# Editing a minibinder against a sunflower NAC domain protein

The target was a putative NAC domain-containing protein from Helianthus annuus.

Target sequence: MAEDQQIVPYIQQELRDYDDALEPGYRFCPTDSELIIYYLKRKIELGEQPRCRIYDVHVYSHHPNELTERYRSCEGIWYFFTMRERKHQTGTRVNRRTKDFGYWKSTQKDTKVYDFVTRRVLGTKRPLAFYDEKDQKTEWLMYEYTCNNLNIPNGSHSNKVYLLFLLFPVIS

Starting binder: QAYSEDAKALKEFEKIIAQFLYEQGYSDEEIAKILKKAKKRFESLGGWRPDPDNMTPEILKKLVKIIMQ

In silico complex, binder last:
Amino acid sequence: MAEDQQIVPYIQQELRDYDDALEPGYRFCPTDSELIIYYLKRKIELGEQPRCRIYDVHVYSHHPNELTERYRSCEGIWYFFTMRERKHQTGTRVNRRTKDFGYWKSTQKDTKVYDFVTRRVLGTKRPLAFYDEKDQKTEWLMYEYTCNNLNIPNGSHSNKVYLLFLLFPVIS
Amino acid sequence: QAYSEDAKALKEFEKIIAQFLYEQGYSDEEIAKILKKAKKRFESLGGWRPDPDNMTPEILKKLVKIIMQ
């Protein structure tokens, strides 16, 4: 009875009821380091599904309009996990093209994200901008986060790892 | 810098708590002692923050109670 752990993959669907289960009067506003430490790293290492609006979606397979219509935001920001093969991060360019709708392009340099206390590098943050099928820059931006120094359970498909994404519009 | 973002977030959290405690009649010395304990609660919230638009005295009382143990 006490060892019957319920897997709670309450993850990709409408989460209004999930948010209502959290203490009232709070909003979700994590910093870059908090996103990596408390969400991305735990997702990768522990398989932990957070009790907030972060959905498992392959973000590069969808137009941002579709993502924002289908999923709920936190304060105008949409959060997603996408699984990706690790080798794409080190030597192979990642295909970020959505079929027939456009593509994501890295328009600024990657930055490192540091632990507030230890000052060690936790991972990276990569800004992306969405360009439509006419190569025009849209209002859509995305941050792609990676996590360093992972302890991945043996016996899984160890060449795949989750990344965390923030999708949001900007006013130009 | 990324770690200055964390410092700003912690400082804002502390300001909310300090303002509430001041309104509750706590002295500056008492507030300072309570704020030393606030960082642990800030970290345990994992990026959740008191929402300025939806804060009530009851929410803040619960938060301070947890901070004070």

All structures and outcomes here were computed, so each verdict reflects a predicted interface and not a measurement.

## A to S at position 2, Y to P at position 3, W to M at position 48

This variant ranked far lower than the starting binder, which remained the reference, the best design so far. The model could not place the variant reliably. Binder positions 2 and 3 had offered little contact, but W48, in the binder's strand, had rested against target L22, Y26, R27 and F28. Methionine lacks tryptophan's broad ring, a plausible cause that these joint edits could not isolate.

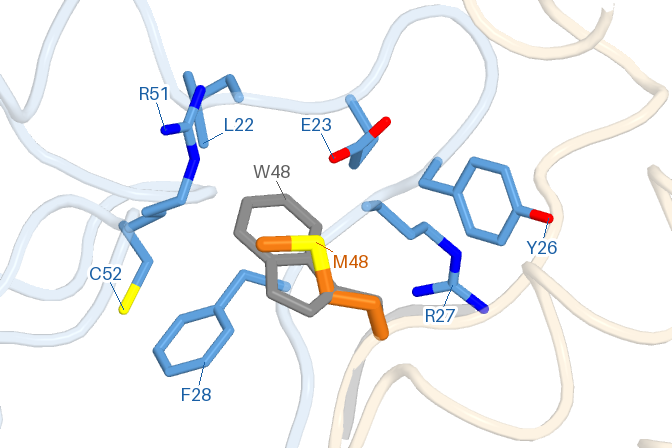
W to M at position 48 near target L22, Y26, R27 and F28, with the old side chain gray, the new one orange and the target's residues blue. Here and below, any dashes link polar atoms that lie close in one sampled model; the text goes by what most predictions agree on, which may be fewer bonds.

## E to L at position 5, L to I at position 10, E to Q at position 43

These edits were predicted to impair binding severely and left the pose uncertain. In the reference, binder E5 lay against target T31, L10 grazed target F116, and E43 had a backbone hydrogen bond to target Y38. Removing E5's charge might have eased repulsion from target D32, but no benefit emerged, and the cause of the loss was unclear.

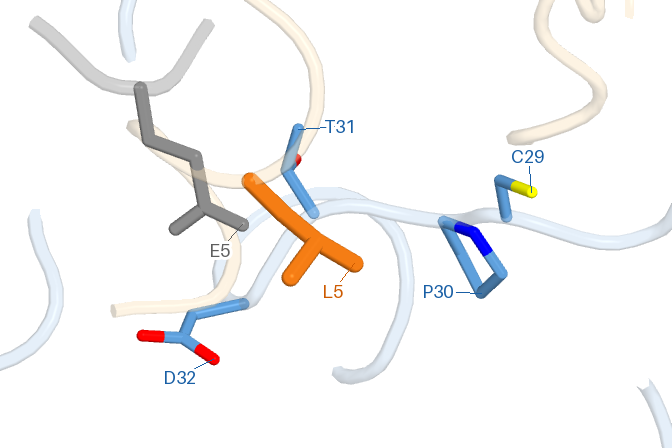
E to L at position 5, overlaid on the earlier pose beside target T31 and D32.

## Y to P at position 3, F to A at position 42, I to V at position 59

The variant ranked higher and became the reference. Binder position 3 lost its faint contact with target F116, position 42 traded a light touch on target E34 for one on Y26, and V59 stayed against target P24. Removing the bulky F42 may have let the second helix settle differently, though no edit was tested alone. Evidently P3 was tolerable in this setting.

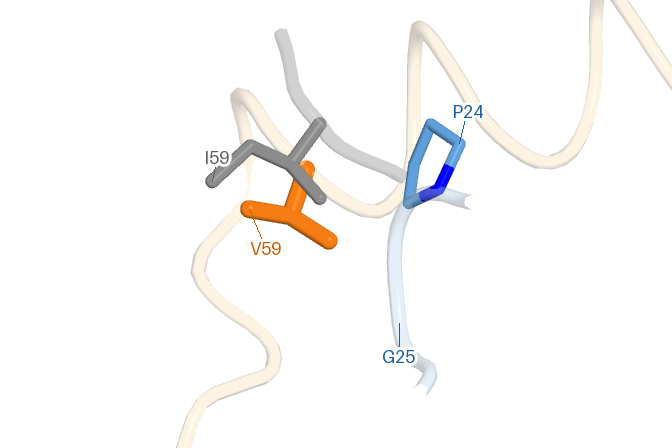
I to V at position 59 near target P24 and G25, with the old binder overlaid on the new pose.

## N to A at position 54

This edit was expected to hurt and was dropped. Neither side chain at this binder loop position held a steady contact with the target, and binder A42 actually gained packing against target Y26. The contacts did not explain the decline.

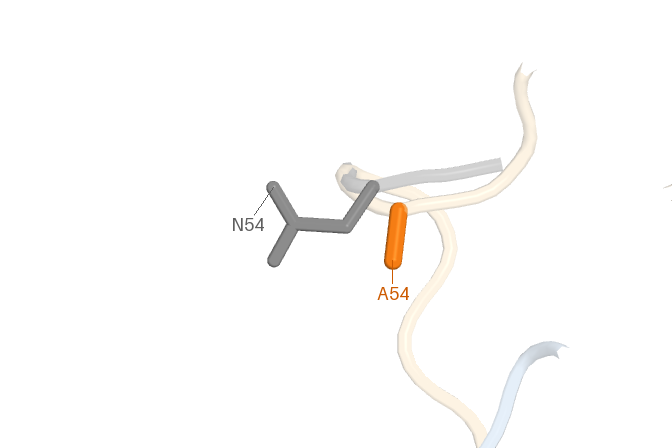
N to A at position 54, with no target residue close enough to draw.

## R to E at position 41, V to K at position 59

The pair ranked worse than the reference. Binder R41 had formed a salt bridge with target E23, which a negatively charged glutamate could not replace. K59 exchanged valine's nonpolar contact with target P24 for hydrogen bonds to the target backbone at L22, E23 and P24, and lay against Y26. The pose shifted, pulling binder F13 away from target G25 and Y26, and binder L45 from E23. The new bonds apparently did not repay these losses.

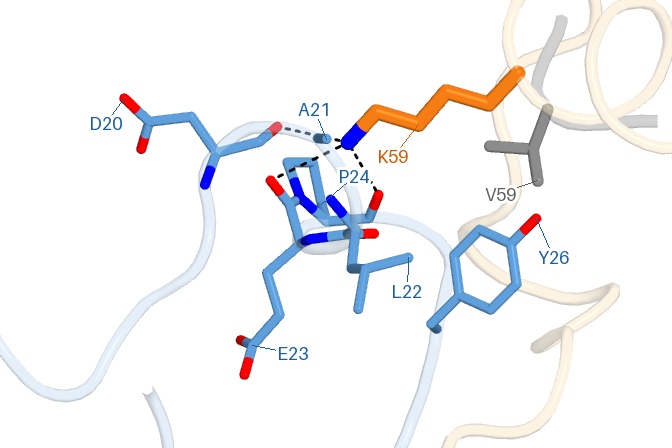
V to K at position 59 near target L22, E23, P24 and Y26, with the old binder overlaid on the new pose.

## K to A at position 11, G to P at position 46

Predicted binding improved, and both edits were carried forward. Binder position 11 had no lasting target contact before or after. P46 kept glycine's backbone hydrogen bond to target Y39 and added packing against Y38. Proline supplies nonpolar surface and restricts the backbone, so it may have steadied the loop leading into the binder's strand, although A11 could also have contributed.

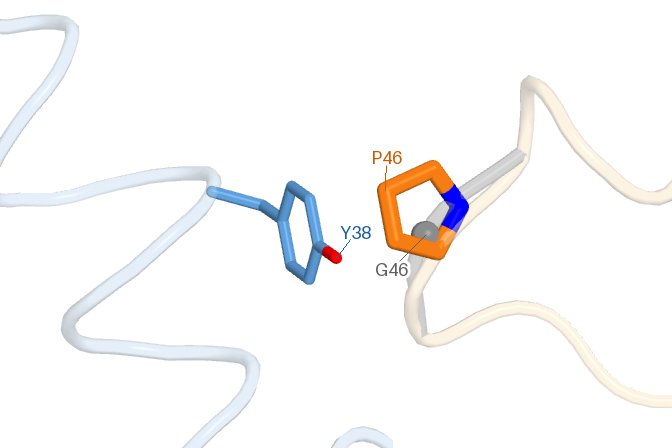
G to P at position 46 beside target Y38.

## F to H at position 13, L to Q at position 45, I to T at position 66

Together these edits were predicted to weaken binding, so the reference stood. Binder H13 stayed against target Y26 but replaced packing on G25 with a hydrogen bond to its backbone. Q45 kept contact with target E23 while losing Y26, and T66 only brushed target P24, where isoleucine had fitted closely. Each edit made a nonpolar side chain more polar, suggesting that this patch preferred hydrophobic partners.

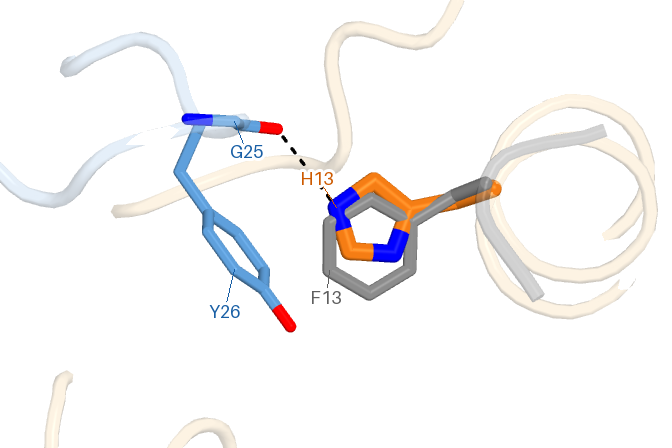
F to H at position 13 beside target G25 and Y26.

## R to P at position 41

On its own, this edit ranked lower and was not kept. The salt bridge to target E23 disappeared, and new contacts from binder P46 to target Y39 and binder D51 to target R27 did not compensate. The lost charge pair was a likely cause, though proline could also have disturbed the second helix.

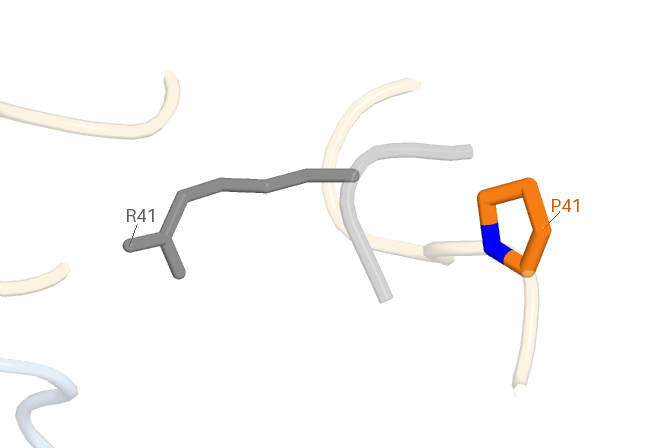
R to P at position 41, with the old binder overlaid on the new pose and no target residue close enough to draw.

## L to N at position 45

This single edit was expected to hurt badly, and leucine was retained. Binder L45 had nestled against target E23 and Y26, whereas asparagine offered only a hydrogen bond to E23. Binder R41 also came near the similarly charged target R51. As with glutamine earlier, a polar side chain lost the tyrosine contact, suggesting that covering this ring mattered more than adding a hydrogen bond.

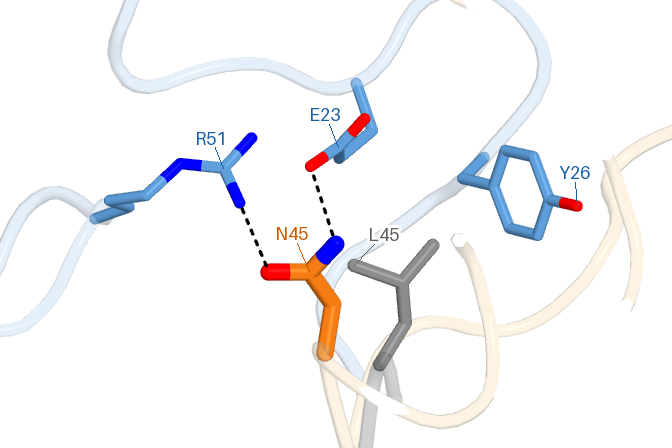
L to N at position 45 near target E23, Y26 and R51.

## G to F at position 47, M to T at position 55

The variant ranked far worse, with no dependable placement on the target. Binder G47 had formed a main-chain hydrogen bond with target C29, while M55 only skimmed target G25. A phenyl ring may have been too bulky where the backbones approached so closely, but T55's share remained unknown.

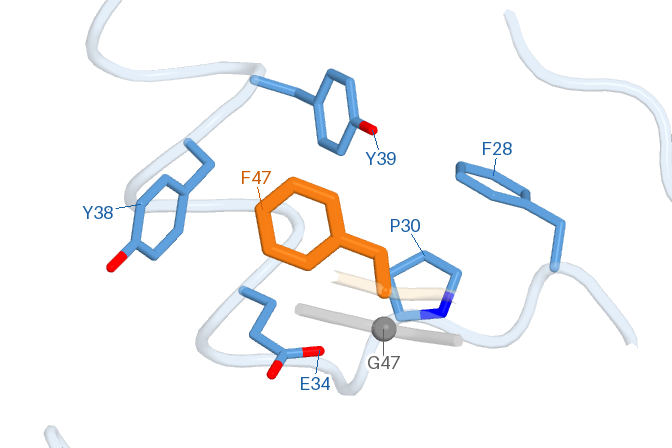
G to F at position 47 among target F28, P30, E34, Y38 and Y39.

## P to M at position 46, R to V at position 49, I to W at position 66

A large loss of binding was predicted, and the reference was unchanged. Binder M46 preserved the contacts with target Y38 and Y39. V49 kept the backbone pairing with target R27 and leaned against it, but lost arginine's salt bridge to target E34. W66 left target P24 and scarcely reached E23, and binder R41 lost its salt bridge to E23. The missing charge pairs and poorer packing probably all contributed.

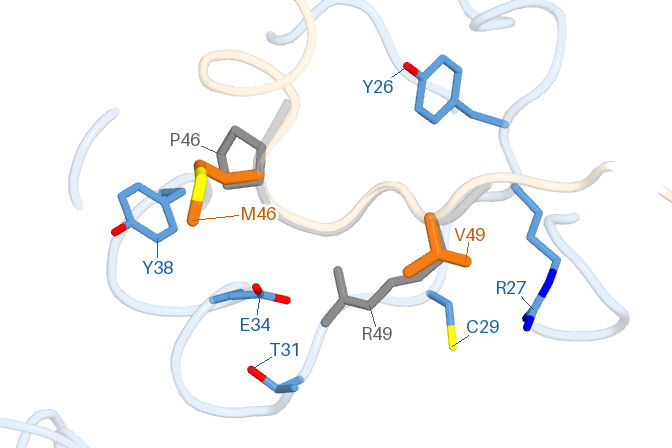
R to V at position 49 and P to M at position 46, near target R27, E34 and Y38.

## R to H at position 41, V to I at position 59, L to A at position 63

This combination fell far below the reference in rank. Binder H41 made a hydrogen bond to target E23 in place of the salt bridge, consistent with histidine being mostly uncharged. I59 and A63 both still met target P24, though alanine offered less surface than leucine. Weaker charge pairing and thinner packing were plausible causes that could not be separated.

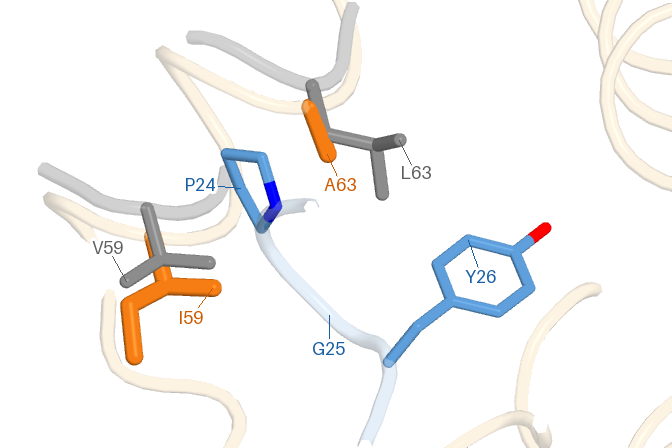
V to I at position 59 and L to A at position 63, near target P24, G25 and Y26.

## R to L at position 41, A to L at position 42, P to G at position 50

These edits were predicted to weaken binding greatly, and no trustworthy pose emerged. Leucine could not reproduce binder R41's salt bridge to target E23. L42 added bulk near target Y26, while G50 removed a proline that had rested on the same ring and may have loosened the binder's strand. Any of these could have mattered.

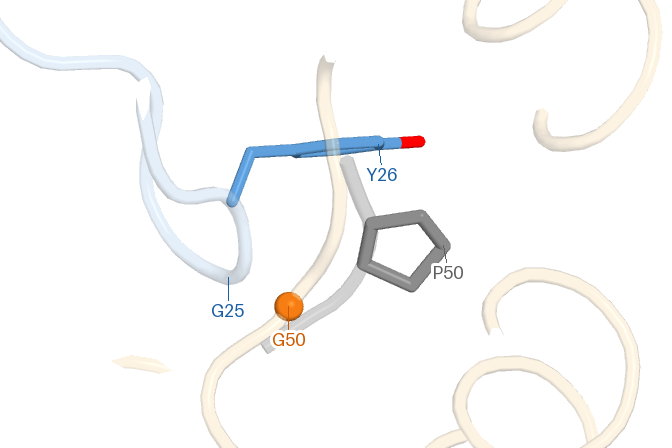
P to G at position 50, overlaid on the earlier pose beside target G25 and Y26.

## F to L at position 13, G to T at position 47, L to Q at position 63

The variant ranked much lower and was discarded. Binder L13 kept target Y26 but lost G25, and Q63 stayed against target P24, adding a hydrogen bond to its backbone. T47 retained the pairing with target C29, pressed against P30, E34, Y38 and Y39, and hydrogen-bonded to Y39. Meanwhile, binder P46 lost its backbone bond to Y39. The extra contacts may have reflected crowding, as suspected for phenylalanine, though neither replacement of G47 was tested alone.

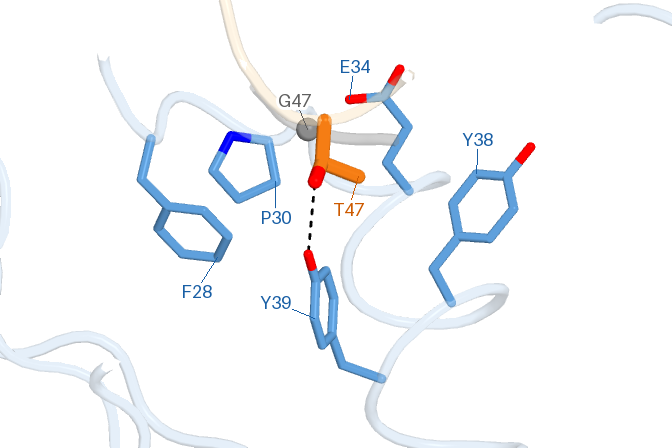
G to T at position 47 among target P30, E34, Y38 and Y39.

## K to R at position 8, E to L at position 14, P to L at position 52

This set was expected to help and became the new reference. None of these binder positions touched the target steadily, before or after. Elsewhere, binder A42 gained packing with target Y26 and M55 with G25, while F13 lost G25 and P50 lost Y26. Binder D51 also moved clear of the like-charged target E75. The benefit was probably indirect and could not be assigned to one edit.

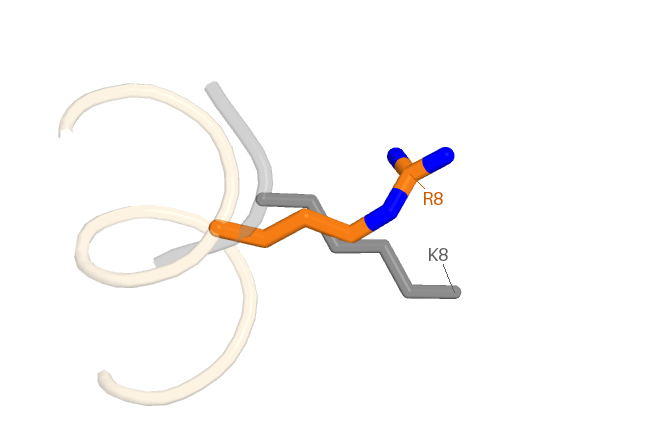
K to R at position 8, with the old binder overlaid on the new pose and no target residue close enough to draw.

## L to E at position 45, W to A at position 48, I to N at position 66

Binding was predicted to be heavily impaired, and the model found no reliable arrangement. Binder W48 had spanned target E23, Y26, R27, F28 and C52, a surface alanine could not cover. E45 put a negative charge where leucine had met target E23 and Y26, and N66 made a contact with target P24 polar. The combined loss of hydrophobic surface was the likely cause, and the reference stayed.

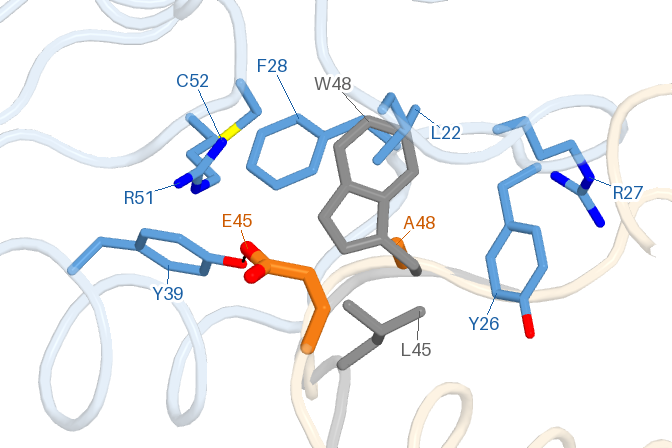
W to A at position 48 and L to E at position 45, near target Y26, R27, F28 and C52.

## F to Y at position 20

This edit ranked better and was kept. It added a hydroxyl group in the binder's first helix, where neither ring made a steady target contact. The contacts offered no explanation for the gain.

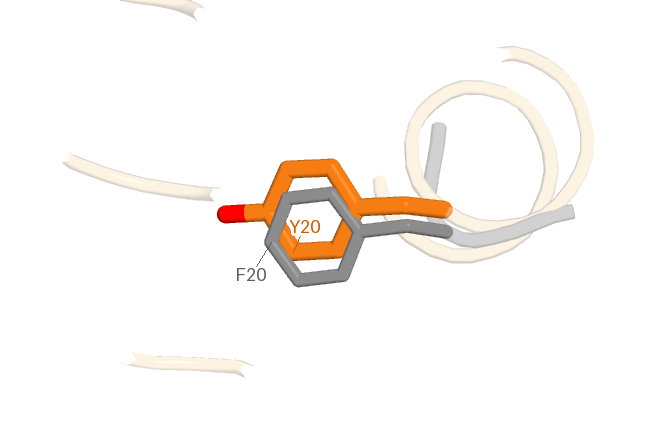
F to Y at position 20, with no target residue close enough to draw.

## The final design

The variant carrying Y20 was the best overall, ranking far higher than the start with a confidently predicted interface. It also carried P3, R8, A11, L14, A42, P46, L52 and V59.

Final binder: QAPSEDARALAEFLKIIAQYLYEQGYSDEEIAKILKKAKKRAESLPGWRPDLDNMTPEVLKKLVKIIMQ

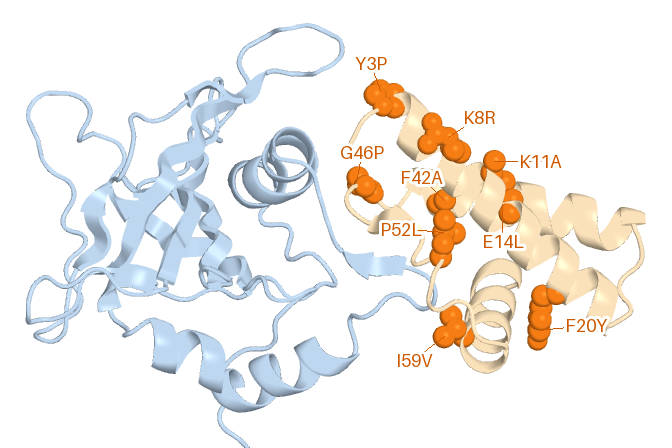
The whole final complex, with the target pale blue, the binder pale orange and side chains that differ from the start as orange spheres.

## What the predictions favor

The predictions favored a binder segment running along the target's backbone, with binder G47, R49 and D51 hydrogen-bonded to target C29, R27 and G25, respectively. Glycine appeared to suit position 47, and a broad aromatic ring position 48, covering target Y26, R27, F28 and their neighbors. Arginines at binder positions 41 and 49 paired with target E23 and E34.

Nonpolar side chains surrounded this core. Binder F13, L45 and the small A42 met target Y26, P46 met Y38, and I66 joined K62 against target P24. At the edges, binder M55 met target G25 and P3 met F116.

The predictions argued against polar replacements near target Y26 and P24, added bulk at binder position 47, a smaller residue at 48, and loss of either arginine. Among these, only positions 41 and 45 were tested by single edits, so the other preferences were less certain. Extra hydrogen bonds did not rescue variants that gave up hydrophobic packing or a salt bridge.